Interviewer: This site mixes charged loops with exposed hydrophobic side chains, so a binder has to cover greasy surface without stranding polar groups away from water. The target is a DUF3828 domain-containing protein from Prevotellaceae, and the binder is a nanobody.

The target sequence: MNKMKIYLIVCFFYVSLLPIQAQDSNAEFFFKKVLTCNTRIWESKTSPDSINKQLIDLYQKTCTKRLFGKLVNELKQNGLDHDLITSDYGFDKHSLKTINVSKYSFNIYRVSYQVFMPDINGKQKKYDVVLYYEIKMVNKNFKINGISVLLENGTICRIV

The starting nanobody: QVQLVESGGGLVQPRGSLRLSCAASGFTRRIFLVSWYRQAPGKEREMVSTIDISDGATNYSDSVKGRFTISRDNAKNTVYLHMNSLKPEDTAVYYCNAALLRGDPWGQGTQVTVSS

Predicted structure:
């Protein structure tokens, strides 16, 4: 038996599959980090000015220059009214356990997760959230360039 | 921001019917509960009915149970209050309210007057 033939066949098979898995894993890590950090800032019990500063710092690190400018302008005009990163759905510790990140198209990622919200009786109920993030690579870093939400009628609506 | 606009109020005779509408715009995906409240002259605002946007579950105050029906139209981002067997004591300004993660926006209200 020629061990070199078997090794080359197995190696070639693994190499052709790895790029797809690695790319999805890097996107998953990015979104888990961004959504967790964003939620921690929004839920902090510090001053509104401190929350603003931390959000601006997060947007600068994780968004394209174009989207950063839009988000900062929204903060100036509307204050801490709503969370554009999650389209105000939020992201809790259950969301982190249930997150699914998949590539929807060349530069768009589909991110789904569950959140807990009060139901009609005041009990915590699981709600499904589906968001689409347009990503641009800047100096080999993921940057969010746009955020869209899946509406109930099946259309994808650009929020920013 | 979520914005709510009520419509469909008016003057109606006792035992009549009316349909109120609550149209939502903006980041409407954030809404998970929509409620109707009412405020009669000289009284506190009270809950009338609530609907869960995701599953259609409903709740009613005892004073309207069996006479009012809350419903939704997902395609129009609109919640309705179907009011039947109206009584003079149903006279009030009716307000729509949405439950969000942050904030509880209200509509401007629509007047319902039930007179003889």
């Amino acid at each position: 038996m020629n061990k070199m033939k078997i090794y080359l066949i197995v190696c070639f098979f693994y190499v052709s599959l790895l790029p797809i898995q690695a790319q999805d894993s890097n996107a998953e890590f990015f979104f888990k980090k961004v959504l967790t950090c964003n939620t921690r800032i929004w839920e902090s019990k510090t001053s509104p000015d401190s929350i603003n500063k931390q959000l601006i710092d997060l947007y600068q690190k994780t968004c394209t220059k174009r989207l950063f400018g839009k988000l900062v302008n929204e903060l100036k005009q509307n204050g801490l009214d709503h969370d554009l990163i999650t389209s105000d759905y939020g992201f809790d510790k259950h969301s982190l356990k249930t997150i699914n990140v998949s590539k929807y198209s060349f530069n768009i990622y589909r991110v789904s997760y569950q959140v807990f919200m009060p139901d009609i009786n005041g009990k915590q109920k699981k709600y499904d959230v589906v968001l689409y993030y347009e990503i641009k690579m800047v100096n080999k870093n993921f940057k969010i360039n746009g955020i869209s939400v899946l509406l109930e009628n099946g259309t994808i609506c650009r929020i920013v | 921001q979520v914005q709510l606009v009520e419509s469909g109020g008016g003057l109606v005779q006792p035992r009549g019917s009316l349909r109120l509408s609550c149209a939502a715009s903006g980041f409407t995906r954030r809404i998970f509960l929509v409620s109707w409240y009412r405020q009669a002259p000289g009284k506190e605002r009270e809950m009338v009915s609530t609907i869960d946007i995701s599953d259609g579950a409903t709740n009613y105050s005892d004073s309207v149970k069996g006479r009012f029906t809350i419903s939704r139209d997902n395609a129009k981002n609109t919640v309705y209050l179907h009011m039947n067997s109206l009584k003079p004591e149903d006279t009030a300004v009716y307000y729509c309210n949405a439950a969000l993660l942050r904030g509880d926006p209200w509509g401007q209200g629509t007047q319902v007057t039930v007179s003889s």

What is the evidence?

Designer: Everything said here about structures and binding comes from computational prediction, not measurement. Numbering runs sequentially along each chain and follows no antibody scheme. Each round mutates the parent, meaning the best design so far.

Interviewer: What happens with R29E and R30Y in CDR1, plus L101F in CDR3?

Designer: Together they are predicted to impair binding. In the parent, Arg29 lies against target Tyr89, Val149 and Leu151, Arg30 forms a salt bridge with target Asp88, and Leu101 touches target Tyr89 and Met117. Losing positive charge near an acidic loop may hurt, but the variant cannot be placed reliably.

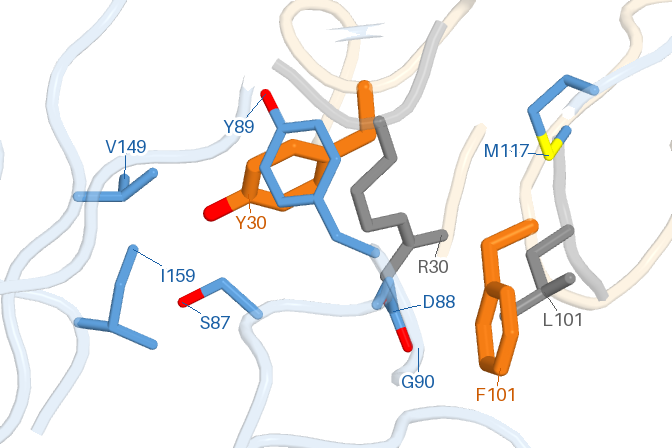
L101F and R30Y near target Asp88, Tyr89 and Met117, with old side chains gray, new ones orange and target residues blue. These views use one predicted model apiece and draw its polar contacts as dashes; some don't hold up in repeat predictions, and the text doesn't count them.

Interviewer: And D52Q, in CDR2?

Designer: That too is predicted to impair binding. Asp52 pairs with target Lys125 and hydrogen-bonds to target Tyr127. Glutamine is longer and neutral, so the salt bridge is a likely loss, although its own contacts are uncertain.

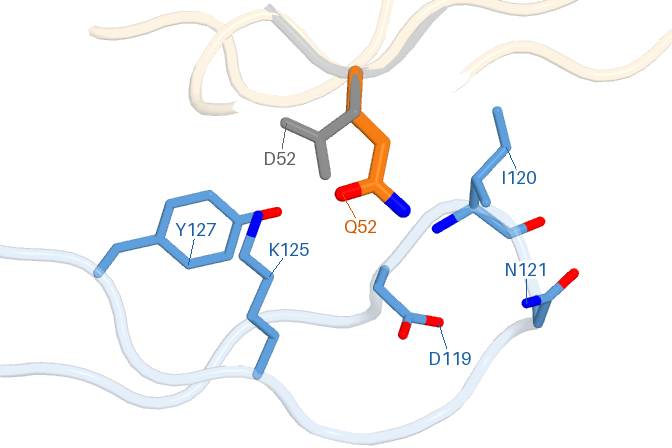
D52Q overlaid on the parent's pose, near target Lys125 and Tyr127.

Interviewer: What about R30Y alone?

Designer: By itself it is predicted to impair binding. No dependable pose emerges, but tyrosine cannot reproduce arginine's charge pairing with target Asp88, which suggests the charge matters.

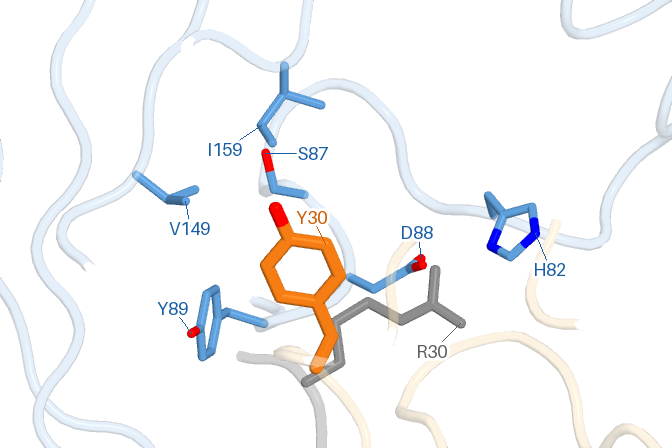
R30Y beside target Asp88 and Tyr89.

Interviewer: How does D52R fare?

Designer: The charge reversal is predicted to impair binding, and leaves the pose unsettled. Arginine might repel target Lys125. Like glutamine, it also removes the short acidic side chain that seems to suit this spot.

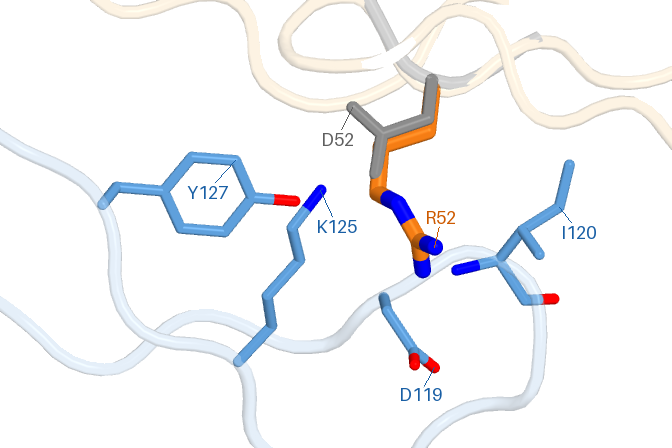
D52R overlaid on the parent's pose, near target Asp119, Lys125 and Tyr127.

Interviewer: What comes of T28Y in CDR1 with L101T in CDR3?

Designer: This pair is predicted to improve binding greatly, and both mutations enter the parent. Thr28 has no lasting contact, whereas Tyr28 rests on target His82 and Ile159 and makes a backbone hydrogen bond to target Ser87. Thr101 trades leucine's packing for a hydrogen bond to the backbone of target Asp88. Binder Arg29 also gains salt bridges to target Asp81 and Asp88, while binder Phe27 leaves His82. The new ring plausibly anchors CDR1, but this round cannot divide the credit.

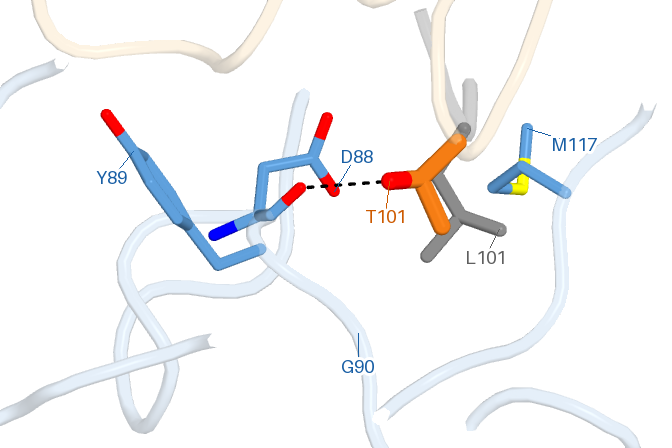
L101T near target Asp88, Tyr89 and Met117.

Interviewer: On that parent, what does L33R do in CDR1?

Designer: Predicted binding is about the same, so Leu33 stays. Both side chains lie against target Asp119 and Ile120. Arginine adds a hydrogen bond to the backbone of target Pro118, but binder Asn59 loses its packing against Ile120, so gains and losses may cancel.

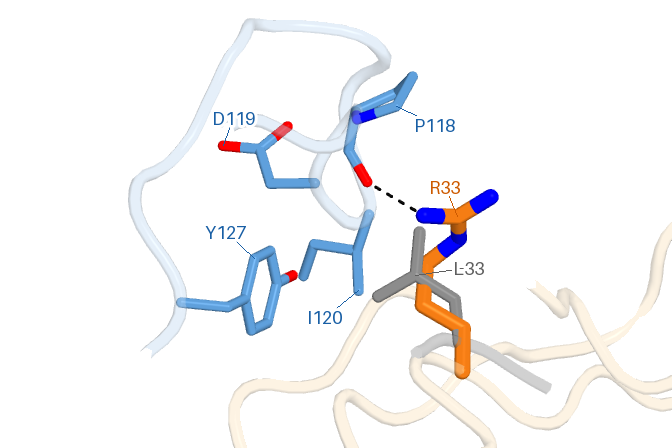
L33R beside target Pro118, Asp119 and Ile120.

Interviewer: And F32D in CDR1, with A57V and N59Y in CDR2?

Designer: They are predicted to impair binding severely. The parent's Phe32 covers target Met117 and Tyr127, while Ala57 grazes target Ile120 and Asn59 hydrogen-bonds to its backbone. Putting a carboxylate on that hydrophobic patch is probably costly, though with combined mutations and no trustworthy pose, the blame is uncertain.

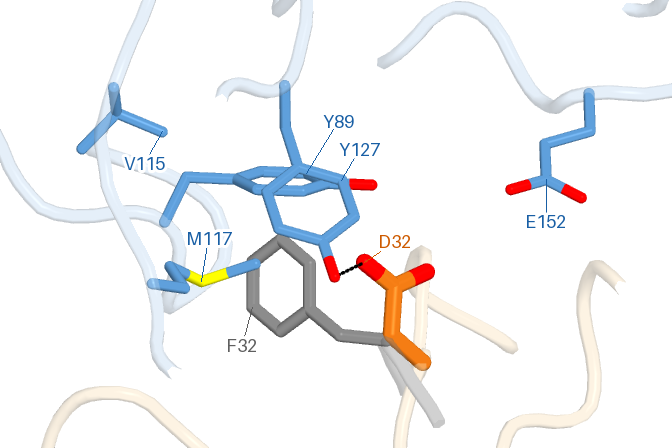
F32D near target Val115, Met117 and Tyr127.

Interviewer: What about Y28T with L33I, both in CDR1?

Designer: A large impairment of binding is predicted. Thr28 touches target Leu151 in place of tyrosine's contacts with target His82, Ser87 and Ile159. Ile33 keeps target Asp119 but loses Ile120, and binder Arg29 loses its salt bridge to target Asp81. Thr101 is still present, so it appears insufficient to offset these changes.

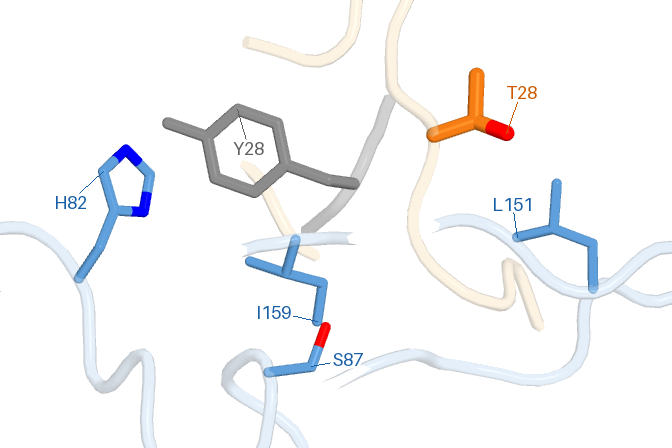
Y28T among target His82, Ser87, Leu151 and Ile159.

Interviewer: How about N59G in CDR2?

Designer: It is predicted to leave binding essentially unchanged, and the parent keeps Asn59. Glycine gives up the hydrogen bond and most of the packing with target Ile120, so those contacts seem dispensable.

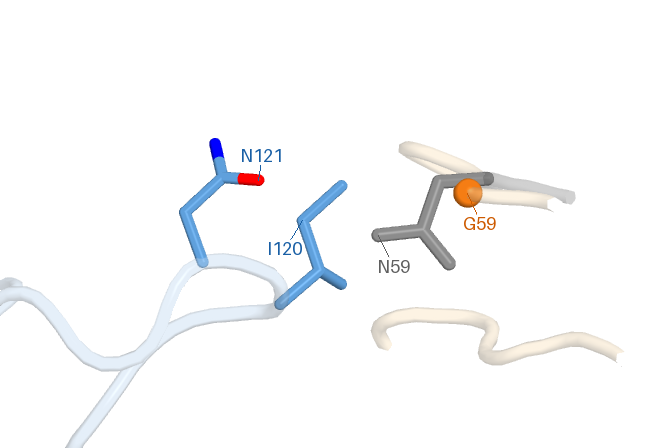
N59G beside target Ile120 and Asn121.

Interviewer: In the same loop, what do I51N and D55N do?

Designer: These are predicted to impair binding sharply, with no reliable placement. Asp55 forms a salt bridge with target Lys125 that neutral asparagine cannot make. Ile51 only brushes target Ile120, but a polar replacement could disturb the nanobody's own packing. Either might be responsible.

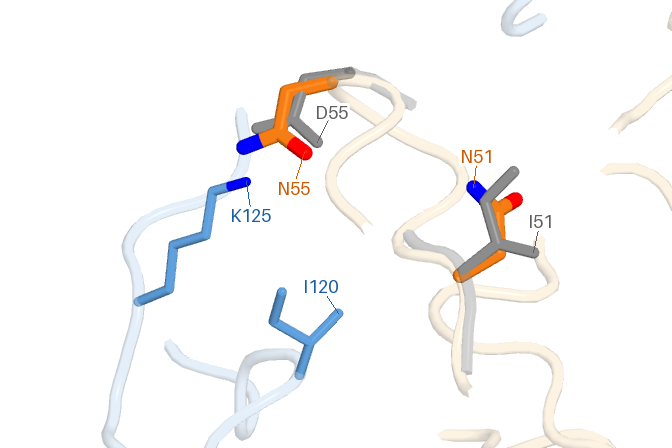
D55N and I51N overlaid on the parent's pose, near target Ile120 and Lys125.

Interviewer: Suppose Y28T comes with S54A and D55L in CDR2?

Designer: That combination is predicted to impair binding greatly. It removes the ring from target His82 and Ile159, alters the serine touching target Tyr127, and takes an acid from target Lys125. The new contacts are unclear, but weakening both loops at once is a reasonable explanation.

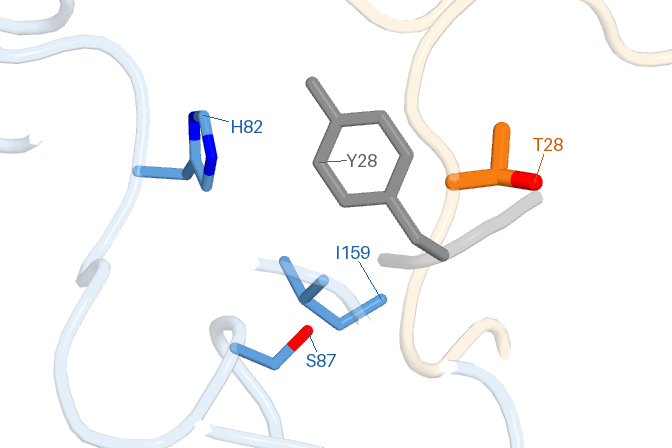
Y28T overlaid on the parent's pose, near target His82, Ser87 and Ile159.

Interviewer: And Y28M with T50W in CDR2?

Designer: Predicted binding is heavily impaired, and no convincing pose appears. Flexible methionine may be a poor substitute for a flat ring against target His82 and Ile159. Tryptophan may also be too bulky where Thr50 meets target Ile120.

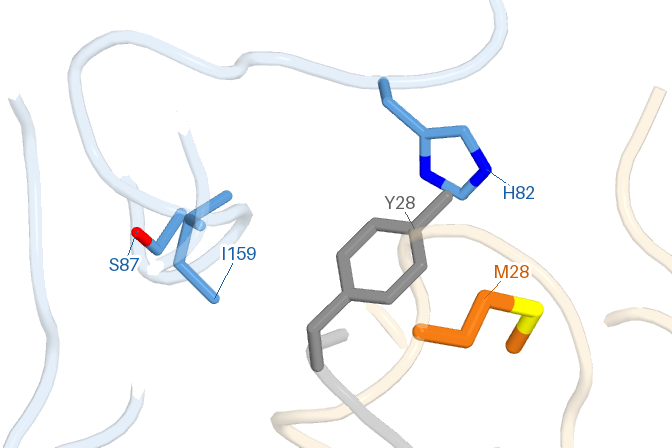
Y28M near target His82, Ser87 and Ile159.

Interviewer: What does F32Y do in CDR1?

Designer: It is predicted to improve binding, and Tyr32 joins the parent. The ring still covers target Met117 and Tyr127, and the residue now hydrogen-bonds to the backbone of target Tyr89. The added hydroxyl is the only change, so it probably helps by finding a polar partner without sacrificing packing.

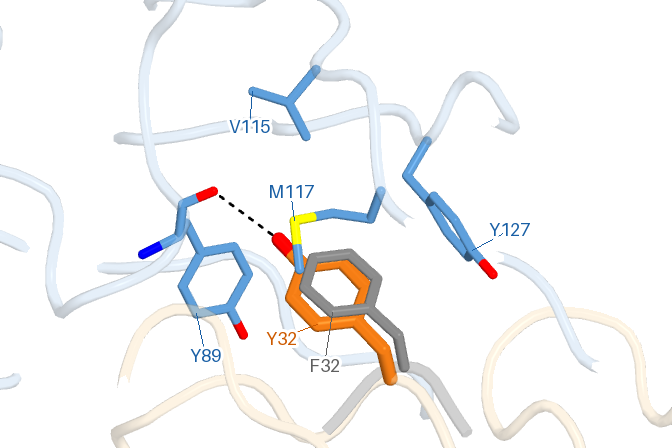
F32Y among target Tyr89, Met117 and Tyr127.

Interviewer: How do I53N in CDR2 and L100W in CDR3 fare?

Designer: They are predicted to impair binding substantially. Leu100 hardly reaches target Met117, whereas Trp100 spreads over target Tyr89, Val115, Met117 and Tyr127. However, binder Tyr32 loses its hydrogen bond, binder Tyr28 loses target Ser87 and Ile159, and Asn53 retains little of isoleucine's contact with target Glu152. The large ring may win its contacts by displacing more useful ones.

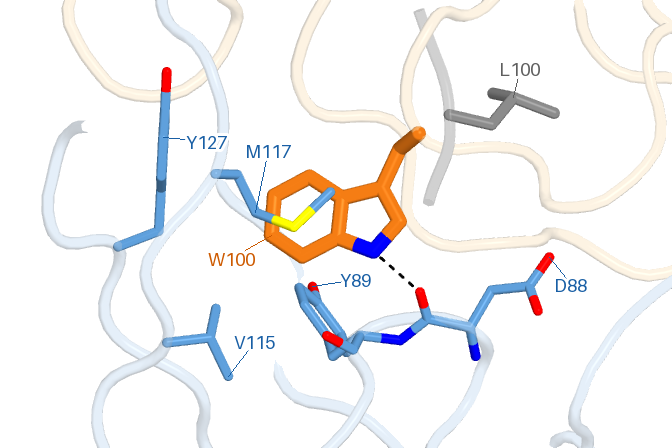
L100W among target Tyr89, Val115, Met117 and Tyr127.

Interviewer: What about R30E and Y32D in CDR1, with I53V?

Designer: The set is predicted to impair binding severely, leaving the pose undetermined. In this parent, Arg30 pairs with target Glu152, which Ile53 also touches, so Glu30 could be repelled. Asp32 again removes the ring from target Met117 and Tyr127. The effects cannot be separated.

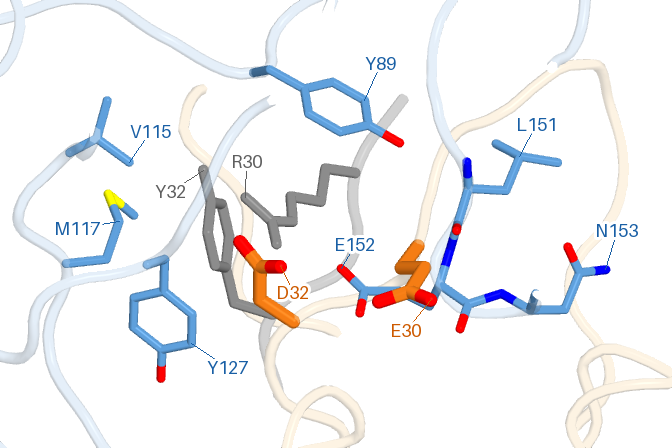
R30E and Y32D overlaid on the parent's pose, near target Tyr89, Met117, Tyr127 and Glu152.

Interviewer: And F27K and R29G in CDR1, with T101F in CDR3?

Designer: Together they are predicted to improve binding, and all are carried forward. Where Phe27 touches target Leu151, Lys27 forms a salt bridge with target Glu74 and hydrogen-bonds to the backbone of target Ile159. Gly29 surrenders arginine's salt bridges for a backbone-to-backbone hydrogen bond with target Ser87. Phe101 exchanges threonine's hydrogen bond for packing against target Tyr89, Gly90, Val115 and Met117. Binder Tyr28 also gains target Glu74 and Leu84, perhaps because glycine lets the loop resettle. Phe101 appears in the unfavorable first round too, so its company may matter.

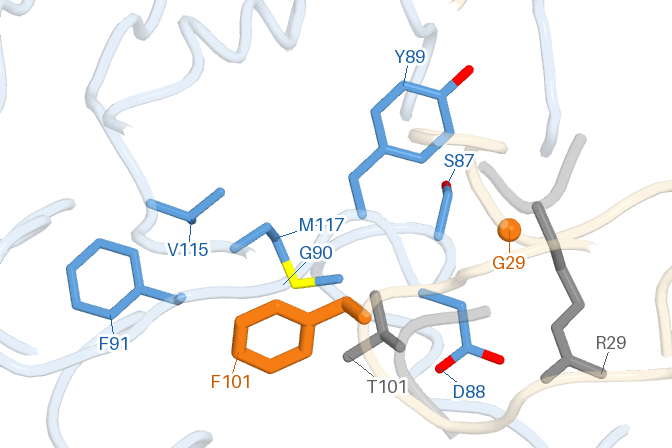
T101F and R29G near target Ser87, Tyr89, Val115 and Met117.

Interviewer: What happens when L33R is paired with D52N?

Designer: The pair is predicted to impair binding, so the parent stands. Arg33 keeps leucine's contact with target Asp119 and adds Pro118 and Ile120. Asn52 abandons target Lys125 and Tyr127 for Asp119 and Ile120, while binder Lys27 loses its salt bridge and Tyr32 its hydrogen bond. Since L33R alone is neutral on an earlier parent, D52N is the likelier cause.

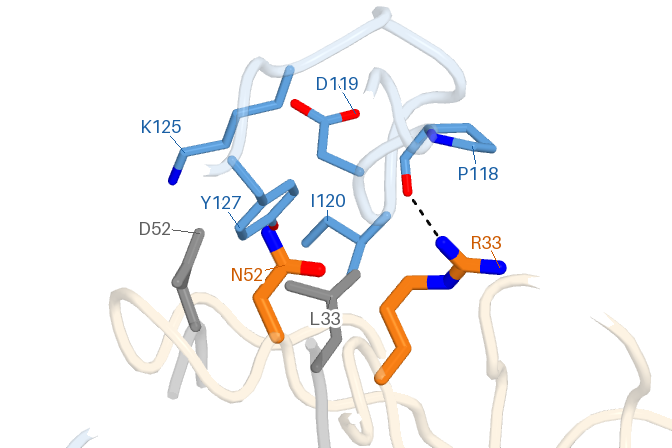
D52N and L33R near target Pro118, Asp119, Lys125 and Tyr127.

Interviewer: Which design comes out best overall?

Designer: The one carrying F27K, T28Y, R29G, F32Y and L101F. These are predicted to improve binding greatly over the start, and the interface is modelled with confidence.

Its sequence: QVQLVESGGGLVQPRGSLRLSCAASGKYGRIYLVSWYRQAPGKEREMVSTIDISDGATNYSDSVKGRFTISRDNAKNTVYLHMNSLKPEDTAVYYCNAALFRGDPWGQGTQVTVSS

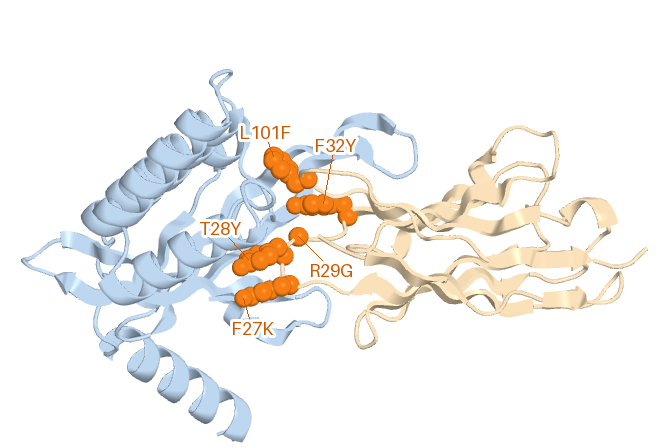
The whole final complex, with the target pale blue, the binder pale orange and side chains that differ from the start as orange spheres.

Interviewer: So what does this target want from a binder?

Designer: The predictions favor aromatic rings on two patches. Binder Tyr28 covers target His82, Leu84 and Ile159, while binder Tyr32 and Phe101 share the surface around target Val115 and Met117. Both tyrosines also make hydrogen bonds, though only the benefit of Tyr32 is isolated.

Around those rings, they favor complementary charges: binder Asp52 and Asp55 facing target Lys125, binder Arg30 facing target Glu152, and binder Lys27 facing target Glu74. Asp52 and Arg30 have support from single mutations, whereas Lys27, the small Gly29 and Phe101 are supported only as a group. Binder positions 33 and 59 tolerate arginine and glycine, respectively.

The predictions argue against neutralizing or reversing those charges, stripping the ring from position 28, or putting an acid at 32. Tryptophan at 50 or 100 is also suspect, though each appears only alongside another mutation. Extra contact seems worth having only when it leaves the aromatic anchors and their polar partners in place.